# Reshaping a minibinder for an Algimonas GCN5 N-acetyltransferase

Target sequence: MTPRLLTPDDAEVMAVIHAACFDKPWPALDMTVHVARDLCLGIGAPLMSFAILRRSDIDAEILTVATDPRKRGQGLAGRVLRTAEAQFRVAGLRNIFLEVAEDNVSARTLYKRLGFVPIGRRPGYYARPQGRIAAITYSLEL

Starting minibinder: RARRKFRPYLYMVEDEEGNYVVRALGYDGNREVKLSVRFEDEDVANDFFDYFKGREYDSSEEAREEFRRWLEEHGLDTDVEVEIEIR

The binder's sheet meets target Ile58, Phe97, Ile119 and Thr137, with the acidic Asp57 and Glu61 nearby. Its first strand makes a backbone hydrogen bond with target Arg121, and its first helix lies against target Arg122.

The structures and binding effects described here may be plausible, but all are predictions, not measurements. Each variant makes swaps in the reference, the best binder so far, and they carry forward only if it becomes the new reference.

## 1. Y11A and D50W

Q: Tyr11, on the binder's first strand, rests on target Ile119 and Thr137, while its helix residue Asp50 grazes target Arg122. What do Y11A and D50W do?

A: Predicted affinity falls sharply, and no reliable pose emerges. Losing the ring, adding helix bulk, or both could be responsible.

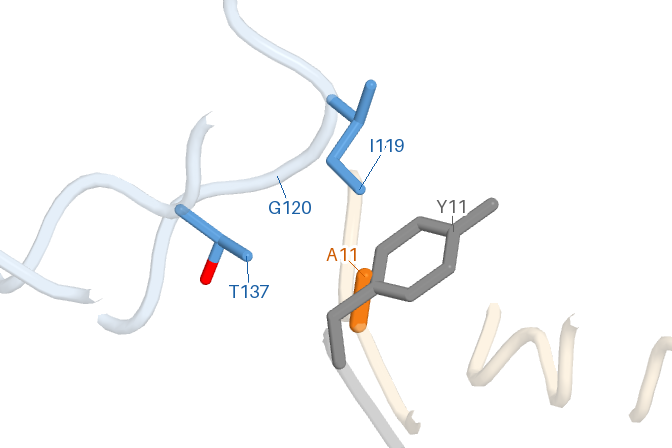
Y11A, with the old side chain gray, the new one orange, and target Ile119, Gly120 and Thr137 blue. Here and below, any dashes link polar atoms that lie close in one sampled model; the discussion ignores those that don't recur across predictions.

## 2. E14T and F49L

Q: Binder Glu14, on the first strand, has no steady partner, and helix residue Phe49 leans on target Arg122. How do E14T and F49L fare?

A: The modelled interface improves, making this the reference. Leu49 still meets target Arg122, binder Arg4 gains target Ile58, and binder Glu42 hydrogen-bonds to the target's Gly124 backbone. Neither swap can be credited alone.

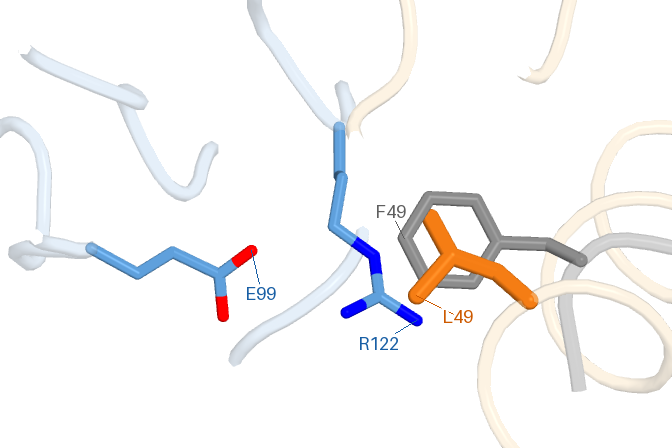
F49L beside target Glu99 and Arg122.

## 3. Y9F and Y20R

Q: In the binder's sheet, Tyr9 touches target Glu61, Phe97 and Thr137, and Tyr20 touches target Pro123. What follows from Y9F and Y20R?

A: The variant is predicted to bind far more weakly. Both positions keep their partners, and binder Lys53 gains a salt bridge to target Glu99, though binder Glu42 loses its hydrogen bond. These contacts hardly explain the drop.

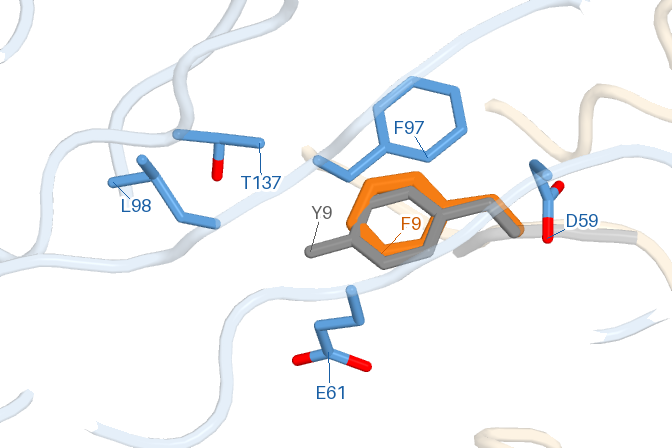
Y9F beside target Glu61, Phe97 and Thr137.

## 4. Y27L

Q: Binder Tyr27, on the second strand, lies against target Ile58 and Arg94. What does Y27L change?

A: Predicted affinity falls steeply. Leu27 touches target Ile58 and Asp57, bonding to the latter through its own backbone, while target Arg94 pairs with binder Glu32. Several other contacts vanish, suggesting that tyrosine's longer, flat side chain helps seat the binder.

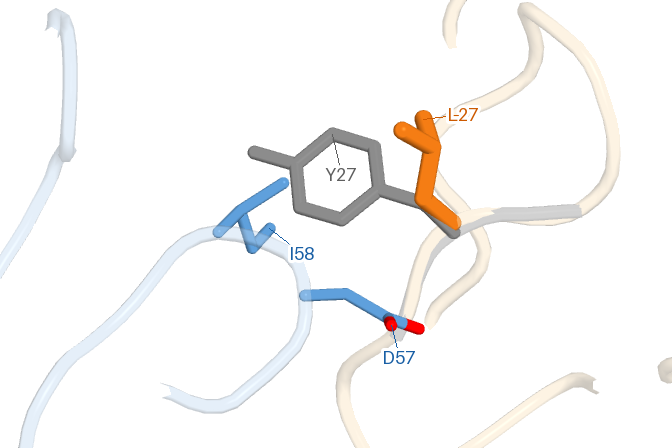
Y27L near target Asp57 and Ile58, with the old binder laid onto the new pose.

## 5. M12Q

Q: Binder Met12, on the first strand, pairs its backbone with target Arg121 and presses against target Arg122. What happens with M12Q?

A: The modelled interface deteriorates badly. Gln12 keeps both contacts, but the binder loses others at target Pro123 and Gly124. Methionine probably suits the arginine's hydrocarbon stem better than a polar amide does.

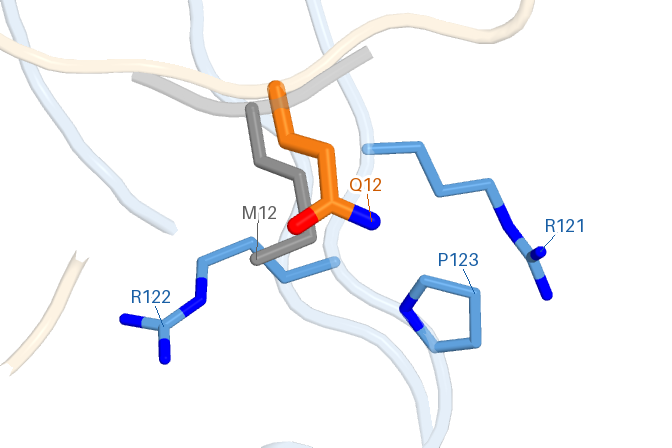
M12Q beside target Arg121, Arg122 and Pro123.

## 6. R87Y

Q: The binder's terminal Arg87 sits near the likewise positive target Arg94. Does R87Y matter?

A: Predicted affinity is about unchanged, and the reference stays. Tyr87 finds no lasting partner, and the repulsion it removes seems unimportant.

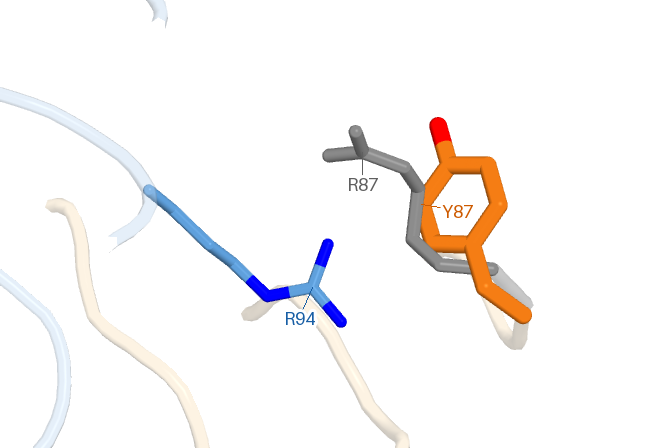
R87Y near target Arg94.

## 7. R7W and N46H

Q: Binder loop residue Arg7 forms a salt bridge with target Asp57, while helix residue Asn46 hydrogen-bonds to target Arg122 and touches target Tyr125. What about R7W and N46H?

A: This is expected to be a much weaker binder, and its placement is uncertain. Disrupting either polar contact with a ring could contribute.

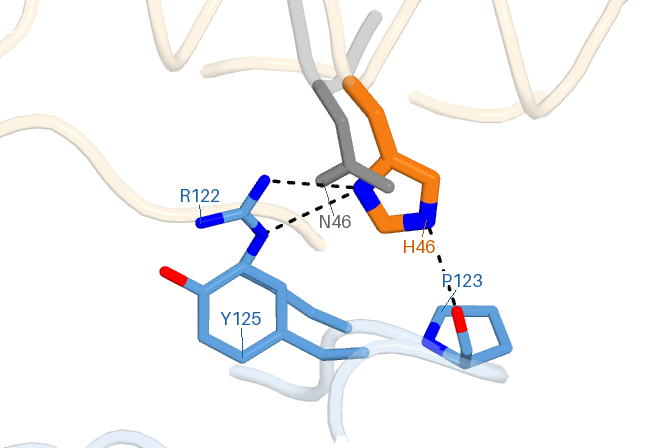
N46H beside target Arg122, Pro123 and Tyr125.

## 8. Y9V and D50S

Q: Binder Tyr9 meets target Glu61, Phe97 and Thr137, and binder Asp50 now forms a salt bridge with target Arg122. How do Y9V and D50S compare?

A: The variant is far inferior by the score, with no dependable pose. It gives up both an aromatic surface and a complementary charge, and either may matter.

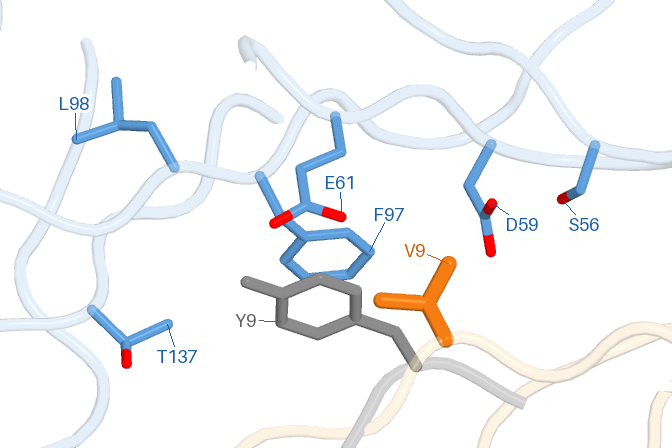
Y9V near target Glu61, Phe97 and Thr137.

## 9. Y9F and N46S

Q: Y9F removes the hydroxyl from the ring touching target Glu61, Phe97 and Thr137, and N46S shortens a hydrogen-bond partner of target Arg122. What results?

A: Predicted affinity falls. Phe9 keeps target Phe97 and Thr137 but loses Glu61, and Ser46 only brushes target Arg122. Poorer reach at either position is a plausible cause.

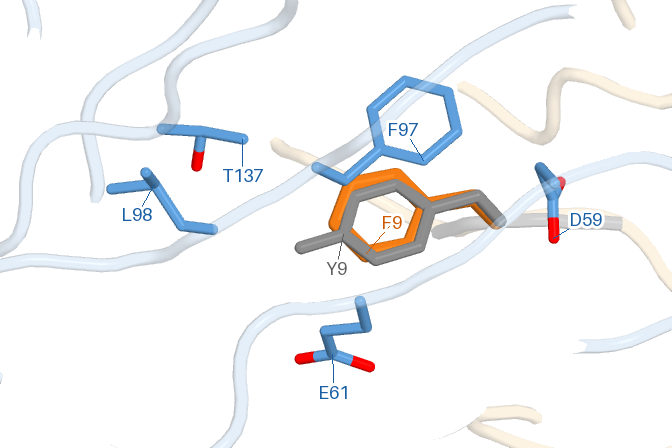
Y9F near target Glu61, Phe97 and Thr137.

## 10. S36T

Q: Binder Ser36, on the third strand, has no regular contact with the target. What does S36T do?

A: The variant ties by the score, so the reference stands. Thr36 also lacks a partner, presumably leaving its extra methyl outside the interface.

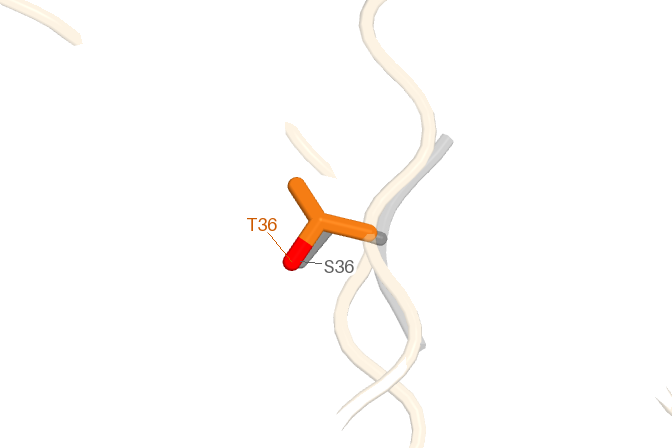
S36T, with no target residue close enough to draw.

## 11. Y9R and L49Y

Q: Binder Tyr9 covers the patch around target Phe97, and binder Leu49 rests on target Arg122. Where do Y9R and L49Y lead?

A: The design is predicted to bind much more weakly and cannot be placed reliably. Arginine may replace the ring poorly despite nearby target acids, or Tyr49 may fit badly.

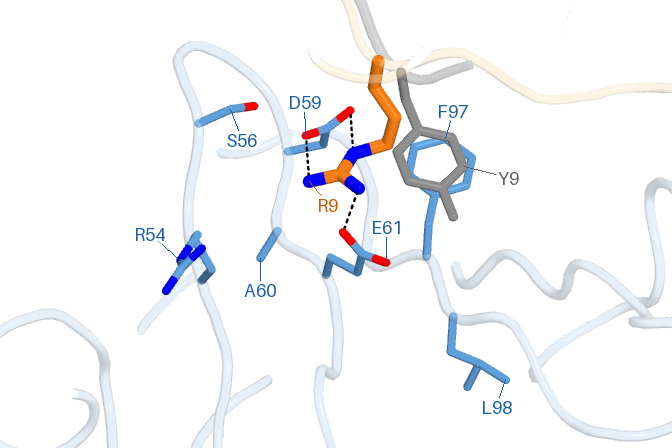
Y9R near target Asp59, Glu61 and Phe97.

## 12. Y11M and D50W

Q: Y11M replaces the ring on target Ile119 and Thr137, and D50W replaces the acid paired with target Arg122. What is the effect?

A: Predicted affinity falls a long way, with no trustworthy pose. Variant 1 shares D50W, so that swap could explain both results, though it is not tested alone.

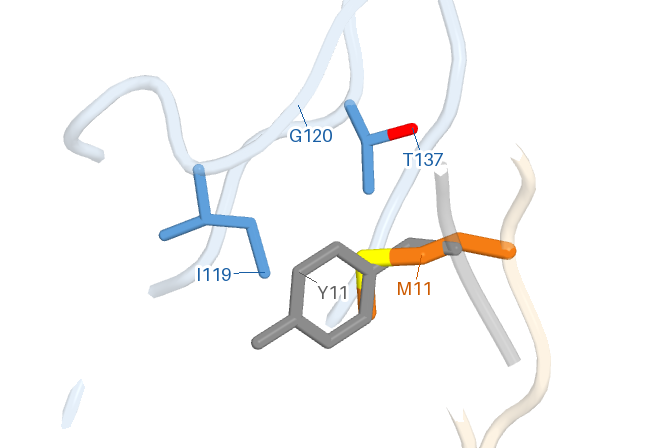
Y11M beside target Ile119, Gly120 and Thr137.

## 13. E42L

Q: Binder Glu42, on the first helix, touches target Pro123 and hydrogen-bonds to the target's Gly124 backbone. How does E42L fare?

A: It is predicted to bind more tightly and becomes the reference. Leu42 gives up the hydrogen bond but stays on the proline, whose nonpolar ring probably prefers a hydrophobic neighbour to a charged one.

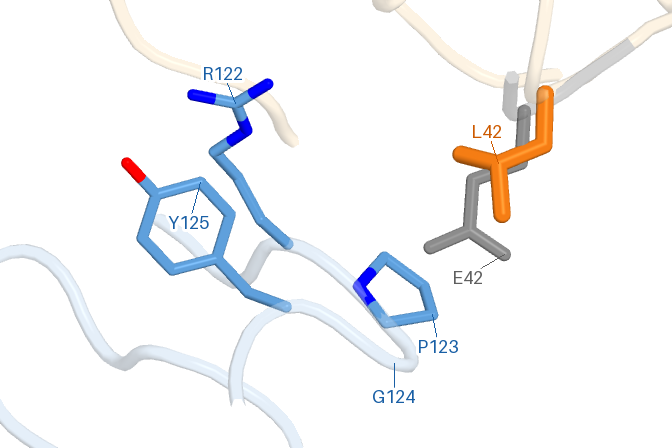
E42L beside target Pro123, Gly124 and Tyr125.

## 14. R7A and Y11S

Q: Binder Arg7 now just skims target Ser56 and Asp59, while binder Tyr11 still covers target Ile119 and Thr137. What do R7A and Y11S bring?

A: The modelled interface deteriorates markedly. Ala7 grazes target Ser56, and Ser11 keeps target Thr137 but loses Ile119. Uncovering that isoleucine is the likelier cause, although the swaps are not separated.

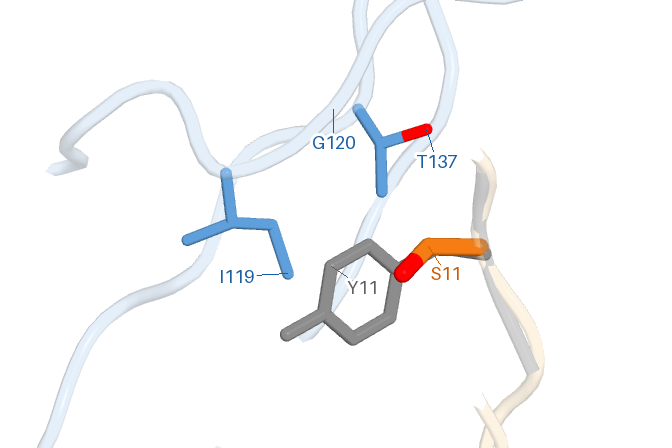
Y11S near target Ile119, Gly120 and Thr137.

## 15. L25M and L49F

Q: Binder Leu25, on the second strand, touches target Phe97, and binder Leu49 touches target Arg122. Do L25M and L49F make a difference?

A: Predicted affinity holds roughly level, and neither swap is kept. Both new residues retain those partners, suggesting some latitude among hydrophobic side chains.

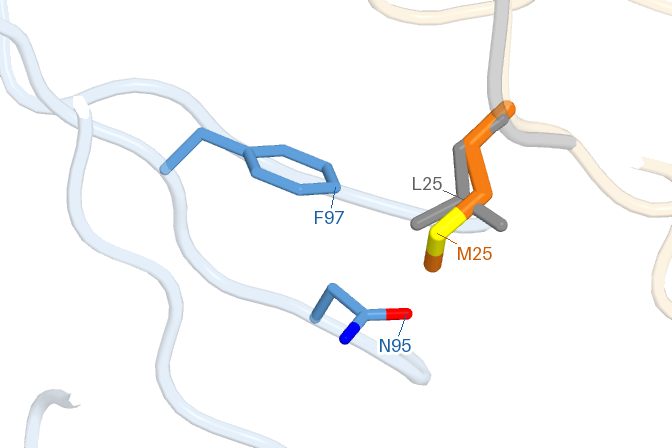
L25M beside target Asn95 and Phe97.

## 16. R1M and L49F

Q: R1M alters the binder's first residue, which has no steady partner, and L49F again alters a contact with target Arg122. What happens?

A: The variant is comparable by the score, leaving the reference in place. Met1 stays unengaged and Phe49 meets the same arginine. Leucine there may therefore not explain variant 2's gain.

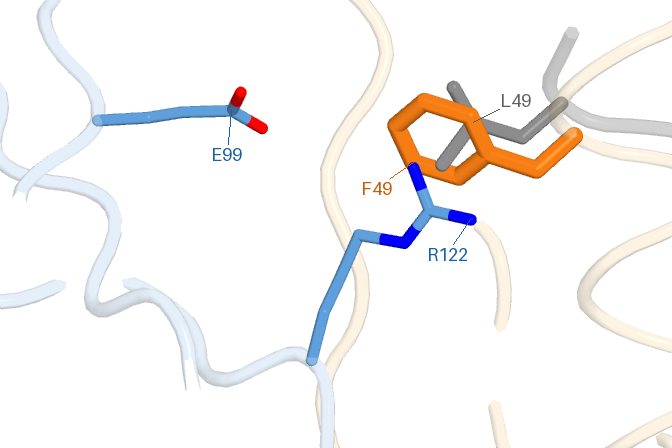
L49F near target Glu99 and Arg122.

## 17. Y11W and T14V

Q: On the binder's first strand, Tyr11 lies on target Ile119 and Thr137, while Thr14 has no stable contact. What comes of Y11W and T14V?

A: Predicted affinity rises, giving a new reference. Trp11 keeps both partners and hydrogen-bonds to the target's Ile119 backbone, while Val14 reaches target Pro123. Either gain may outweigh the contacts lost by binder Tyr9 and Leu25, with target Thr137 and Phe97 respectively.

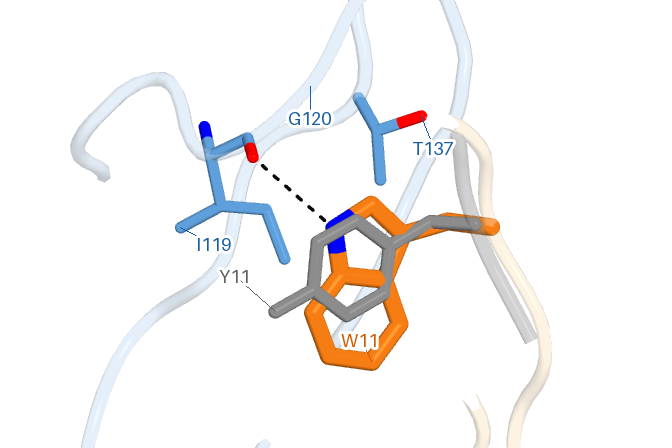
Y11W beside target Ile119, Gly120 and Thr137.

## 18. Y27R and E56D

Q: Binder Tyr27 touches target Ile58 and Arg94 and hydrogen-bonds to target Asn95, whereas binder loop residue Glu56 has no steady partner. How do Y27R and E56D compare?

A: The result is expected to be a weaker binder. Arg27 keeps target Ile58 but loses the hydrogen bond and brings positive charge near target Arg94. That probably matters more than binder Asp56, which remains unengaged.

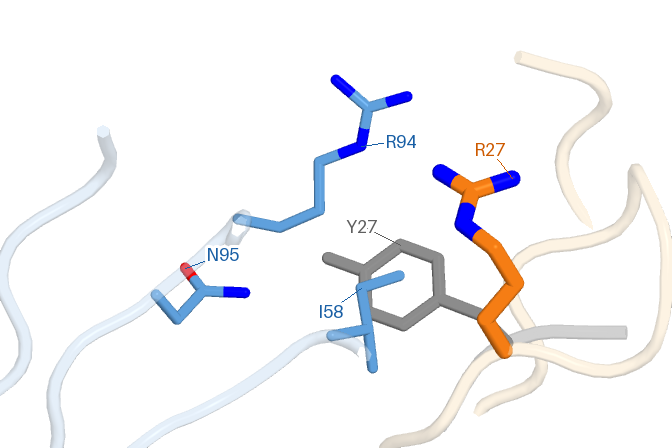
Y27R beside target Ile58, Arg94 and Asn95.

## 19. R7I and Y9D

Q: Binder Arg7 rests on target Ser56, and binder Tyr9 on target Glu61 and Phe97. What do R7I and Y9D do?

A: Predicted affinity falls heavily, and the pose is unresolved. Asp9 may lose ring packing and repel target Glu61, though R7I could contribute.

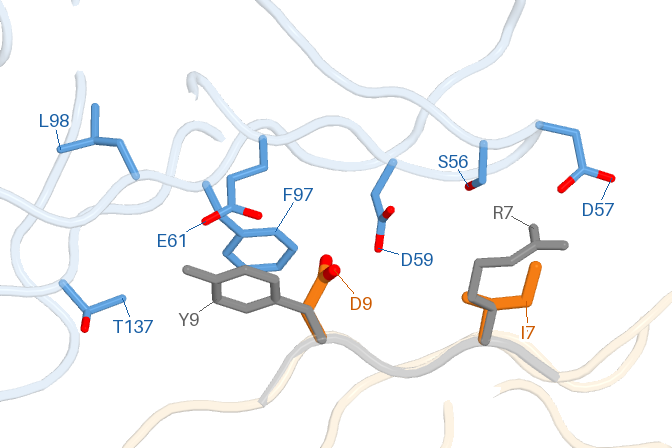
Y9D and R7I near target Ser56, Glu61 and Phe97, with the variant laid onto the earlier design's pose.

## What the target wants

The best design is variant 17: RARRKFRPYLWMVVDEEGNYVVRALGYDGNREVKLSVRFEDLDVANDFLDYFKGREYDSSEEAREEFRRWLEEHGLDTDVEVEIEIR

It carries Y11W, E14V (by way of threonine), E42L and F49L. Its interface is confidently modelled, and it is predicted to bind far more tightly than the start.

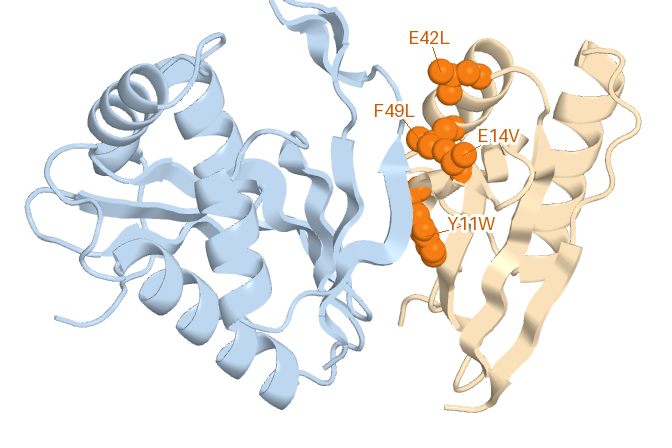
The final complex, with the target pale blue, the binder pale orange and side chains differing from the start as orange spheres.

The predictions favor aromatic residues across the binder's sheet: Tyr9 on target Glu61 and Phe97, Trp11 on target Ile119 and Thr137, and Tyr27 on target Ile58, Arg94 and Asn95. Of these, only position 27 is tested alone.

Along target Arg121 to Pro123, they favor backbone pairing and nonpolar side chains: binder Met12 and Leu42, each supported by a single swap, possibly Val14, and leucine or phenylalanine at 49. Binder Asn46 and Asp50 appear worth keeping as polar partners for target Arg122.

The predictions disfavor glutamine at binder position 12 and leucine at 27. Paired swaps also caution against small or charged residues at 9, small ones at 11, arginine at 20 or 27, and tryptophan at 50.